The target is a proteic killer suppression protein from Pseudomonadota, and the sequence here may be just one domain of it. Its site is a mostly helical surface bordered by loops and the chain's N-terminus. The binder is an antibody Fv, numbered sequentially along each chain.

Target sequence: MIVSFRHKGLEILYRTGSARGVQAAHASKLNRILAALDAAATATELNQPGYKLHPLKGGLRGHWSVWVSGNWRVTFRFVGADVELVDYQHYH

Starting design: VH: QVQLVQSGAEVKKPGASVKVSCKASGYTFELLHIHWVRQAPGQRLEWMGWINTLFGVTKYSQKFQGRVTITRDTSASTAYMELSSLRSEDTAVYYCAGTGFNRKLGRSFGYWGQGTLVTVSS VL: DIQMTQSPSTLSASVGDRVTITCRASQSISNRLAWYQQKPGKAPKLLIYDASSLQSGVPSRFSGSGSGTEFTLTISSLQPDDFATYYCQQVRSSPHTFGQGTKVEIK

In silico complex, binder last:
Amino acid sequence: MIVSFRHKGLEILYRTGSARGVQAAHASKLNRILAALDAAATATELNQPGYKLHPLKGGLRGHWSVWVSGNWRVTFRFVGADVELVDYQHYH
Amino acid sequence: QVQLVQSGAEVKKPGASVKVSCKASGYTFELLHIHWVRQAPGQRLEWMGWINTLFGVTKYSQKFQGRVTITRDTSASTAYMELSSLRSEDTAVYYCAGTGFNRKLGRSFGYWGQGTLVTVSS
Amino acid sequence: DIQMTQSPSTLSASVGDRVTITCRASQSISNRLAWYQQKPGKAPKLLIYDASSLQSGVPSRFSGSGSGTEFTLTISSLQPDDFATYYCQQVRSSPHTFGQGTKVEIK
């Protein structure tokens, strides 16, 4: 279950359904990612076609990434069955 | 308006299987995760399992592991629950229930089907 | 599995009474608790989610409180439509267990 966010616009989408703080073209995929994270017990449940699940390194060690579109990702960390620090960011 | 409509009542013999359908409308099916709950006469509600409708990933209550199979057909906006090796104690009303994702409902079951009575008798 | 225990199992009350139903979890579930109302022959209806949040369309005489292991559903002034069975459910972790129910009957 999702318990915290780093990205305010993504949190607003999660809490209210308002896409005002995210790219409109991403809103459908972001809603699907959020629904999956909220229901998941482990990160490996997001290992699905088109999601490109992979673990992160360095400063985000212990975090996971899933693909949104282009260079955009959602990142997160599991602590038990809870999901923390959900973020929505552009990669280079 | 989100609606969950279940298939009709069934009478089965011990050892048979039953498959109950749950058709969803009025919401994006892939965002409406489906749970199955049963209630034997005079008993509490008992959670059986659920399906992530987006990925088809399931989780079952340990009590039903090995006898229950939950599936979905995204193109038909329908979830299914199949219970095998039926016994008389499986006589119950079987409900499907939906959780809209987002903090507005938490993980609570905001949407319920009308229930399907399954009677298991010799 | 997280055990959910409701009290009382049956409660007799009159219209206008303040009704309190309690639910105890065998381990902490944070605020991950729902309350449902069920009438004979009907599916359960969601009243309260996240322990204290009122579902849309539910009368304001219903309220929920608590966190951790102890939770309360309160009906501030019982109405004829409120005679039913009430269930708590934890949604912290699978299996998402229900309490045994509390039947609220006319006195």

Every structure and binding outcome here is a computational prediction, and none comes from an experiment. Each step mutates the best design so far, called the template, and is compared with it.

## Step 1: heavy-chain Phe55Met

Introduce heavy-chain Phe55Met and what you get is a large decline in predicted binding. Phe55, in CDR-H2, rests against the target's Ala36, Gln48 and Tyr51, while the methionine variant cannot be placed reliably on the target. Methionine is hydrophobic too, but a flexible chain is probably a poor substitute for a flat ring here.

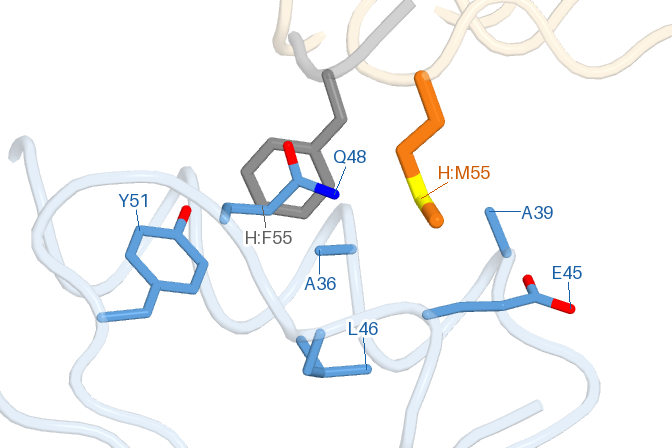
Heavy-chain Phe55Met near the target's Ala36, Gln48 and Tyr51, with the old side chain gray, the new one orange and target residues blue. Throughout, dashed lines are the polar contacts of just the one model drawn; the text follows the consensus of the predictions, so the two can differ.

## Step 2: heavy-chain Leu31Ala and Arg103Pro

The model says heavy-chain Leu31Ala with Arg103Pro greatly weakens the interface. Leu31, in CDR-H1, lies against the target's Asn31 and Arg32, and Arg103, in CDR-H3, against its Tyr14. The variant has no dependable binding position. Alanine removes bulk and proline restricts the backbone, so either could be responsible.

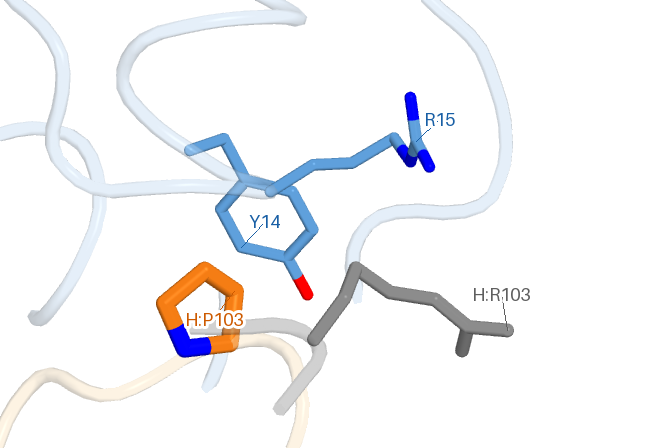
Heavy-chain Arg103Pro, laid onto the template's pose, near the target's Tyr14 and Arg15.

## Step 3: heavy-chain Phe55Trp and Arg107Tyr

Relative to the template, heavy-chain Phe55Trp with Arg107Tyr gives a poorer predicted binder. Tryptophan keeps phenylalanine's contacts and adds the target's Leu46. In CDR-H3, Arg107 had leaned on the target's Met1 and hydrogen-bonded to its Asp38 backbone, whereas tyrosine only grazes its Arg15. The binder also shifts position, and neither mutation can be blamed alone.

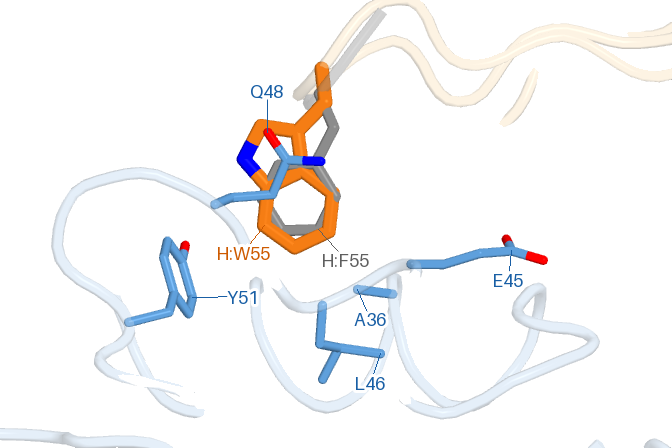
Heavy-chain Phe55Trp among the target's Ala36, Leu46, Gln48 and Tyr51.

## Step 4: heavy-chain Arg107Lys

The heavy-chain Arg107Lys variant behaves as a weaker binder in the model. Lysine keeps the positive charge but loses the backbone hydrogen bond, merely brushing the target's Met1, Asp38 and Ala39. Arginine's reach and broad, hydrogen-bonding tip seem to matter beyond charge alone.

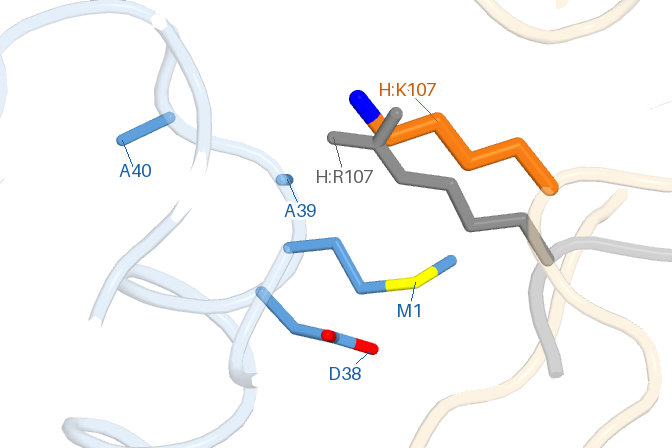
Heavy-chain Arg107Lys beside the target's Met1, Asp38 and Ala39.

## Step 5: heavy-chain Arg103Leu

Introduce heavy-chain Arg103Leu and predicted binding hardly moves. Arginine's contact with the target's Tyr14 disappears, and leucine finds no lasting partner, so that contact apparently contributes little. The template stays as it is.

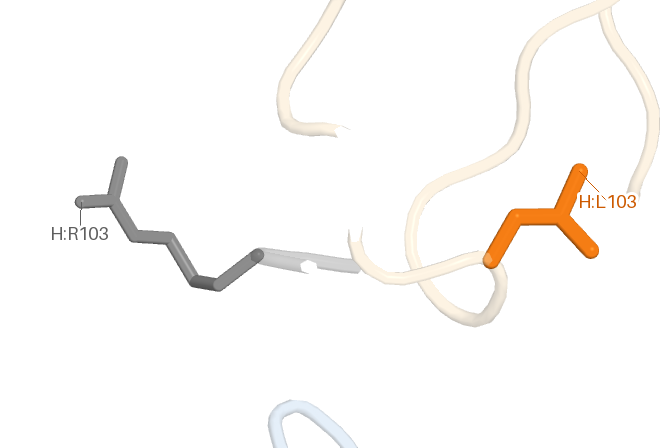
Heavy-chain Arg103Leu, with the old binder laid onto the new pose and no target residue close enough to draw.

## Step 6: heavy-chain Val57Leu

The model says heavy-chain Val57Leu strengthens the interface. Valine, in CDR-H2, only skims the target's Gln48, while leucine settles against its Glu45. The extra carbon probably lets the side chain reach the nonpolar stem of that glutamate. Leu57 joins the template.

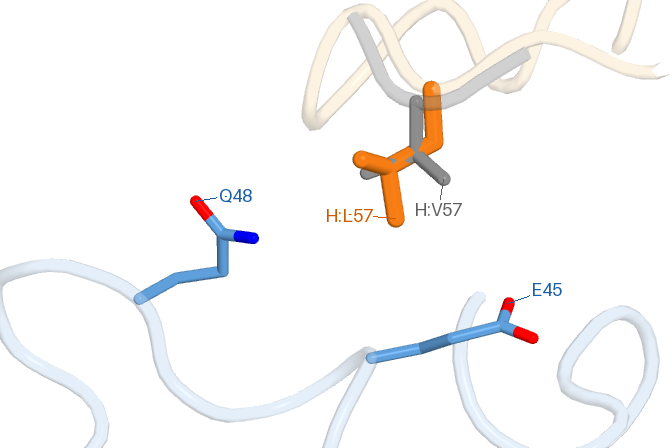
Heavy-chain Val57Leu near the target's Glu45 and Gln48.

## Step 7: heavy-chain Lys59Phe

Relative to the template, heavy-chain Lys59Phe makes an equivalent predicted binder. Lys59, in CDR-H2, forms a salt bridge with the target's Glu45, and phenylalanine makes no consistent contact. The bridge seems dispensable, perhaps because water competes for both charges. The template keeps its lysine.

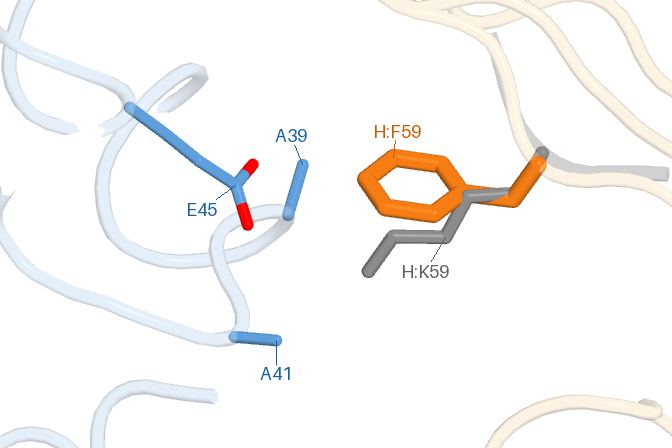
Heavy-chain Lys59Phe near the target's Ala39, Ala41 and Glu45.

## Step 8: heavy-chain Glu30Arg

The heavy-chain Glu30Arg variant comes out as a severely compromised binder in the model. Glu30, in CDR-H1, forms a salt bridge with the target's Arg32, and with the charge reversed no trustworthy complex emerges. The likely reason is that an attraction has become a repulsion between arginines.

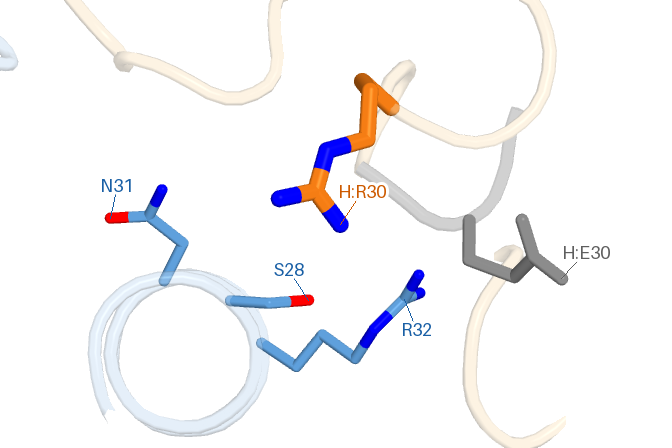
Heavy-chain Glu30Arg, laid onto the template's pose, near the target's Ser28, Asn31 and Arg32.

## Step 9: heavy-chain Leu31Tyr and Asn102Asp

Introduce heavy-chain Leu31Tyr with Asn102Asp and predicted binding falls steeply. Tyrosine still meets the target's Asn31 and Arg32, while position 102, in CDR-H3, loses its faint contact with the target's Arg15. Heavy-chain Arg103 gains hydrogen bonds to the target's Asn31, but heavy-chain Arg107 loses its bond to the Asp38 backbone. CDR-H3 may be rearranging, though these contacts neither explain so large a drop nor single out a mutation.

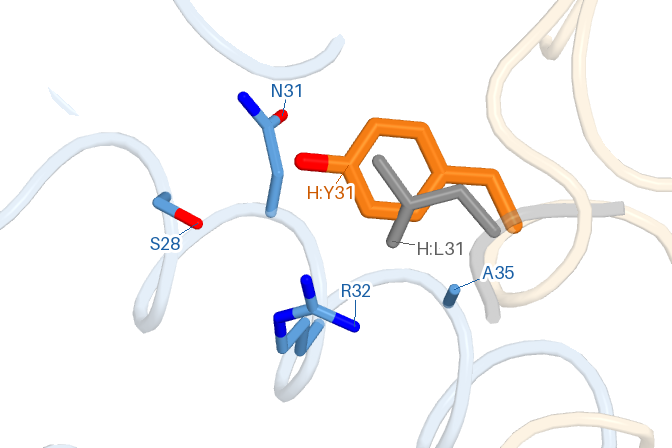
Heavy-chain Leu31Tyr beside the target's Asn31, Arg32 and Ala35.

## Step 10: light-chain Arg32Ile

The model says light-chain Arg32Ile leaves the interface about as strong as before. Both side chains at this CDR-L1 position touch the target's Met1, which suggests that nonpolar contact matters more than charge. Heavy-chain Arg103 picks up a hydrogen bond to the target's Tyr14 without a net benefit, and the template is unchanged.

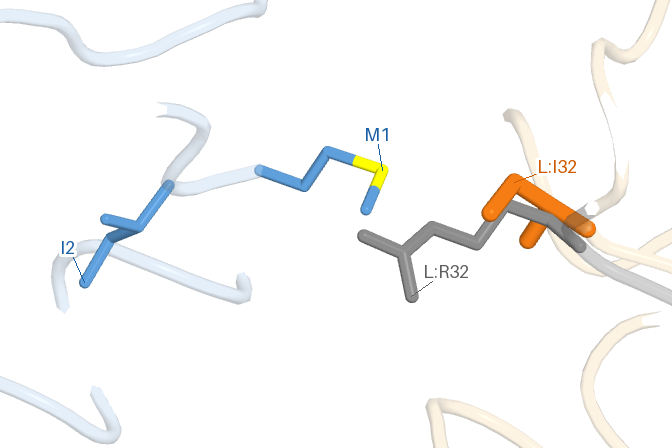
Light-chain Arg32Ile next to the target's Met1 and Ile2.

## Step 11: heavy-chain Asn52Tyr

Relative to the template, heavy-chain Asn52Tyr makes a better predicted binder. Asparagine, in CDR-H2, scarcely reaches the target's Ala36. Tyrosine lies across its Ala35, Ala36 and Ala39 and hydrogen-bonds to its Arg32 backbone. Small alanines leave an open, nonpolar stretch of helix that probably suits a ring.

The target's Asp38 also gains a contact with heavy-chain His33 and a salt bridge with heavy-chain Arg107. Tyr52 is carried forward.

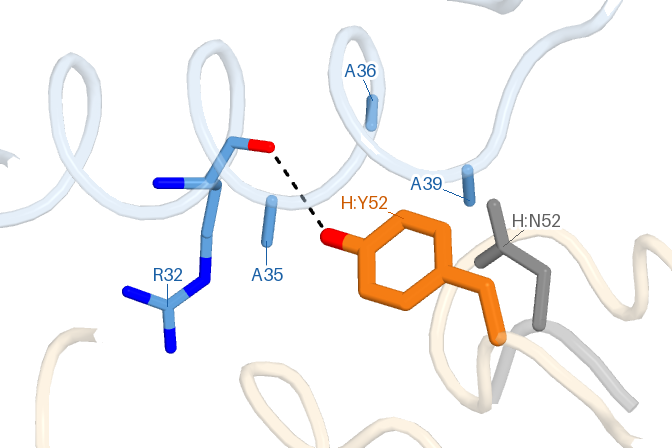
Heavy-chain Asn52Tyr against the target's Arg32, Ala35, Ala36 and Ala39.

## Step 12: light-chain Arg32Tyr

The light-chain Arg32Tyr variant behaves as a poorer binder in the model. Arginine touches the target's Met1, although it sits near the like charge of its Arg15. Tyrosine removes that charge but leaves Met1 and only grazes the target's Ile2. Since isoleucine kept Met1 and was tolerated, losing this contact is the likely cost.

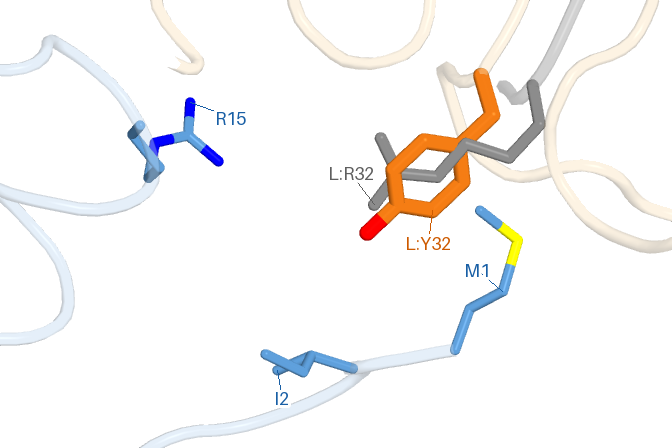
Light-chain Arg32Tyr near the target's Met1, Ile2 and Arg15.

## Step 13: heavy-chain Tyr52Asp

Introduce heavy-chain Tyr52Asp and what you get is a sharp decline in predicted binding. The ring that covered the target's alanines and bonded to its Arg32 backbone is gone, and the binder's placement becomes uncertain. A short, charged side chain is probably costly to bury against this nonpolar patch.

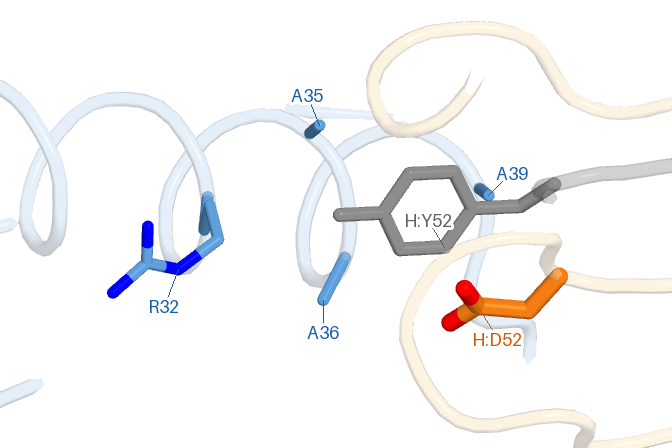
Heavy-chain Tyr52Asp near the target's Arg32, Ala35, Ala36 and Ala39.

## Step 14: heavy-chain Phe55Gln

The model says heavy-chain Phe55Gln badly weakens the interface. In this template, Phe55 nestles among the target's Ala36, Leu46, Gln48 and Tyr51. With glutamine, as with methionine, no convincing bound arrangement appears, which again points to a need for the ring.

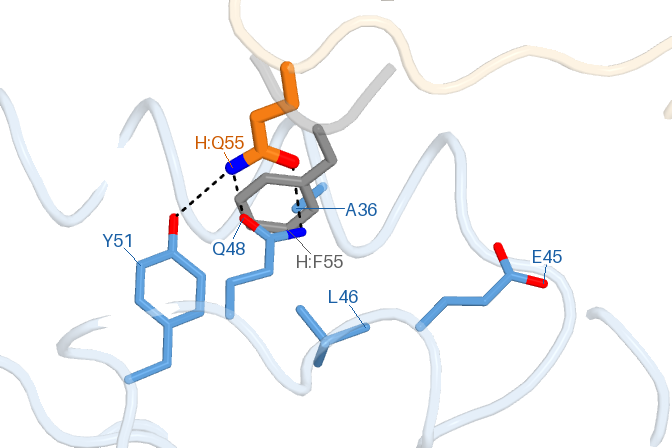
Heavy-chain Phe55Gln near the target's Ala36, Leu46, Gln48 and Tyr51.

## Step 15: heavy-chain Phe101Ile and Arg103Leu

Relative to the template, heavy-chain Phe101Ile with Arg103Leu gives a stronger predicted binder. Phe101, in CDR-H3, touched the target's Tyr14, Asn31, Leu34 and Ala35 in the starting design but has no stable contact in this template. Isoleucine restores those contacts, and heavy-chain Asn102 gains a hydrogen bond to the target's Leu13 backbone. Leu103 gives up arginine's light contacts with the target's Tyr14 and Arg15.

Arg103Leu was neutral on an earlier template, hinting that the compact isoleucine supplies the better fit, but Phe101Ile is never tested alone. Both mutations enter the template.

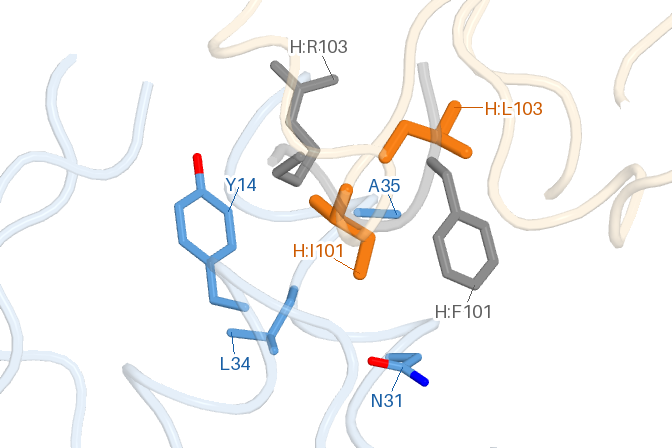
Heavy-chain Phe101Ile and Arg103Leu, with the old binder laid onto the new pose, near the target's Tyr14, Asn31, Leu34 and Ala35.

## Step 16: heavy-chain Phe55Gly

The heavy-chain Phe55Gly variant is predicted to be a far weaker binder. Of the ring's contacts, only a faint touch on the target's Gln48 survives. Heavy-chain Glu30 also loses its salt bridge to the target's Arg32, and heavy-chain His33 lets go of the target's Ala35 backbone and Ala39. The ring appears to steady the wider interface.

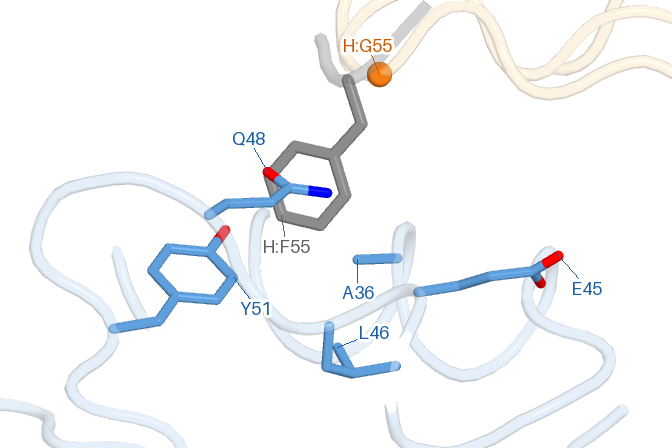
Heavy-chain Phe55Gly near the target's Ala36, Leu46, Gln48 and Tyr51.

## Step 17: heavy-chain Tyr52Val

Introduce heavy-chain Tyr52Val and predicted binding declines. Valine keeps only the contact with the target's Ala39, so it seems suitably nonpolar but too short. Heavy-chain Glu30 loses its salt bridge and heavy-chain Phe55 loses the target's Leu46. Heavy-chain Lys59 pairs with the target's Glu45 and heavy-chain Ile101 reaches its Asp38, but these gains do not compensate.

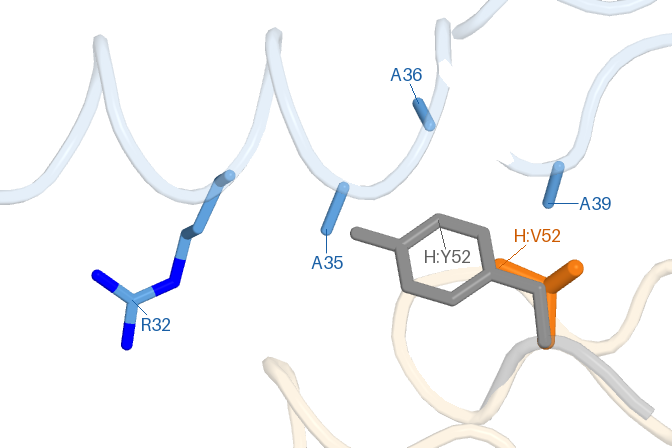
Heavy-chain Tyr52Val near the target's Arg32, Ala35, Ala36 and Ala39.

## What this target wants

The best design comes from step 15 and carries heavy-chain Asn52Tyr, Val57Leu, Phe101Ile and Arg103Leu. It is predicted to bind far better than the starting design, with a confidently modelled interface.

Final design: VH: QVQLVQSGAEVKKPGASVKVSCKASGYTFELLHIHWVRQAPGQRLEWMGWIYTLFGLTKYSQKFQGRVTITRDTSASTAYMELSSLRSEDTAVYYCAGTGINLKLGRSFGYWGQGTLVTVSS VL: DIQMTQSPSTLSASVGDRVTITCRASQSISNRLAWYQQKPGKAPKLLIYDASSLQSGVPSRFSGSGSGTEFTLTISSLQPDDFATYYCQQVRSSPHTFGQGTKVEIK

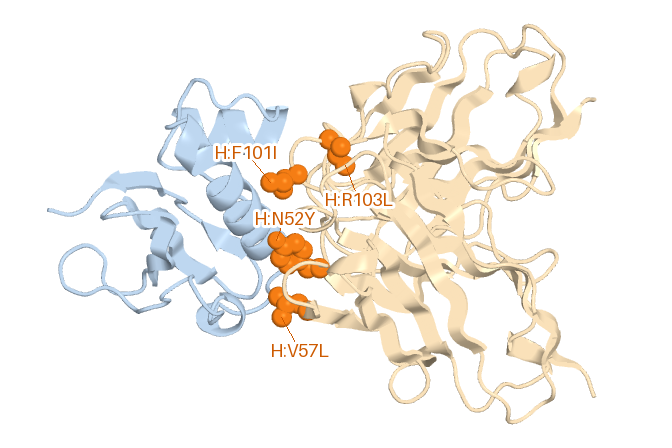
The final complex, with the target pale blue, the binder pale orange and the side chains that differ from the start as orange spheres.

The predictions favor close nonpolar cover of the target's alanine-rich helix and its surroundings. On the heavy chain, that means phenylalanine at 55, tyrosine at 52 and leucine at 57. Isoleucine at 101, tested alongside Leu103, fits beside the target's Tyr14 and Leu34. Heavy-chain Leu31 is best kept, though it only changed in paired mutations.

They also favor specific charged partners: heavy-chain Glu30 for the target's Arg32, and heavy-chain Arg107 for its Asp38. Light-chain position 32 needs a side chain that stays on the target's Met1, as arginine and isoleucine do. Heavy-chain positions 59 and 103 can give up their charges at little predicted cost.

On the heavy chain, the predictions argue against losing the ring at 55, placing a short or acidic residue at 52, reversing the charge at 30, or swapping Arg107 even for lysine. On the light chain, they argue against tyrosine at 32.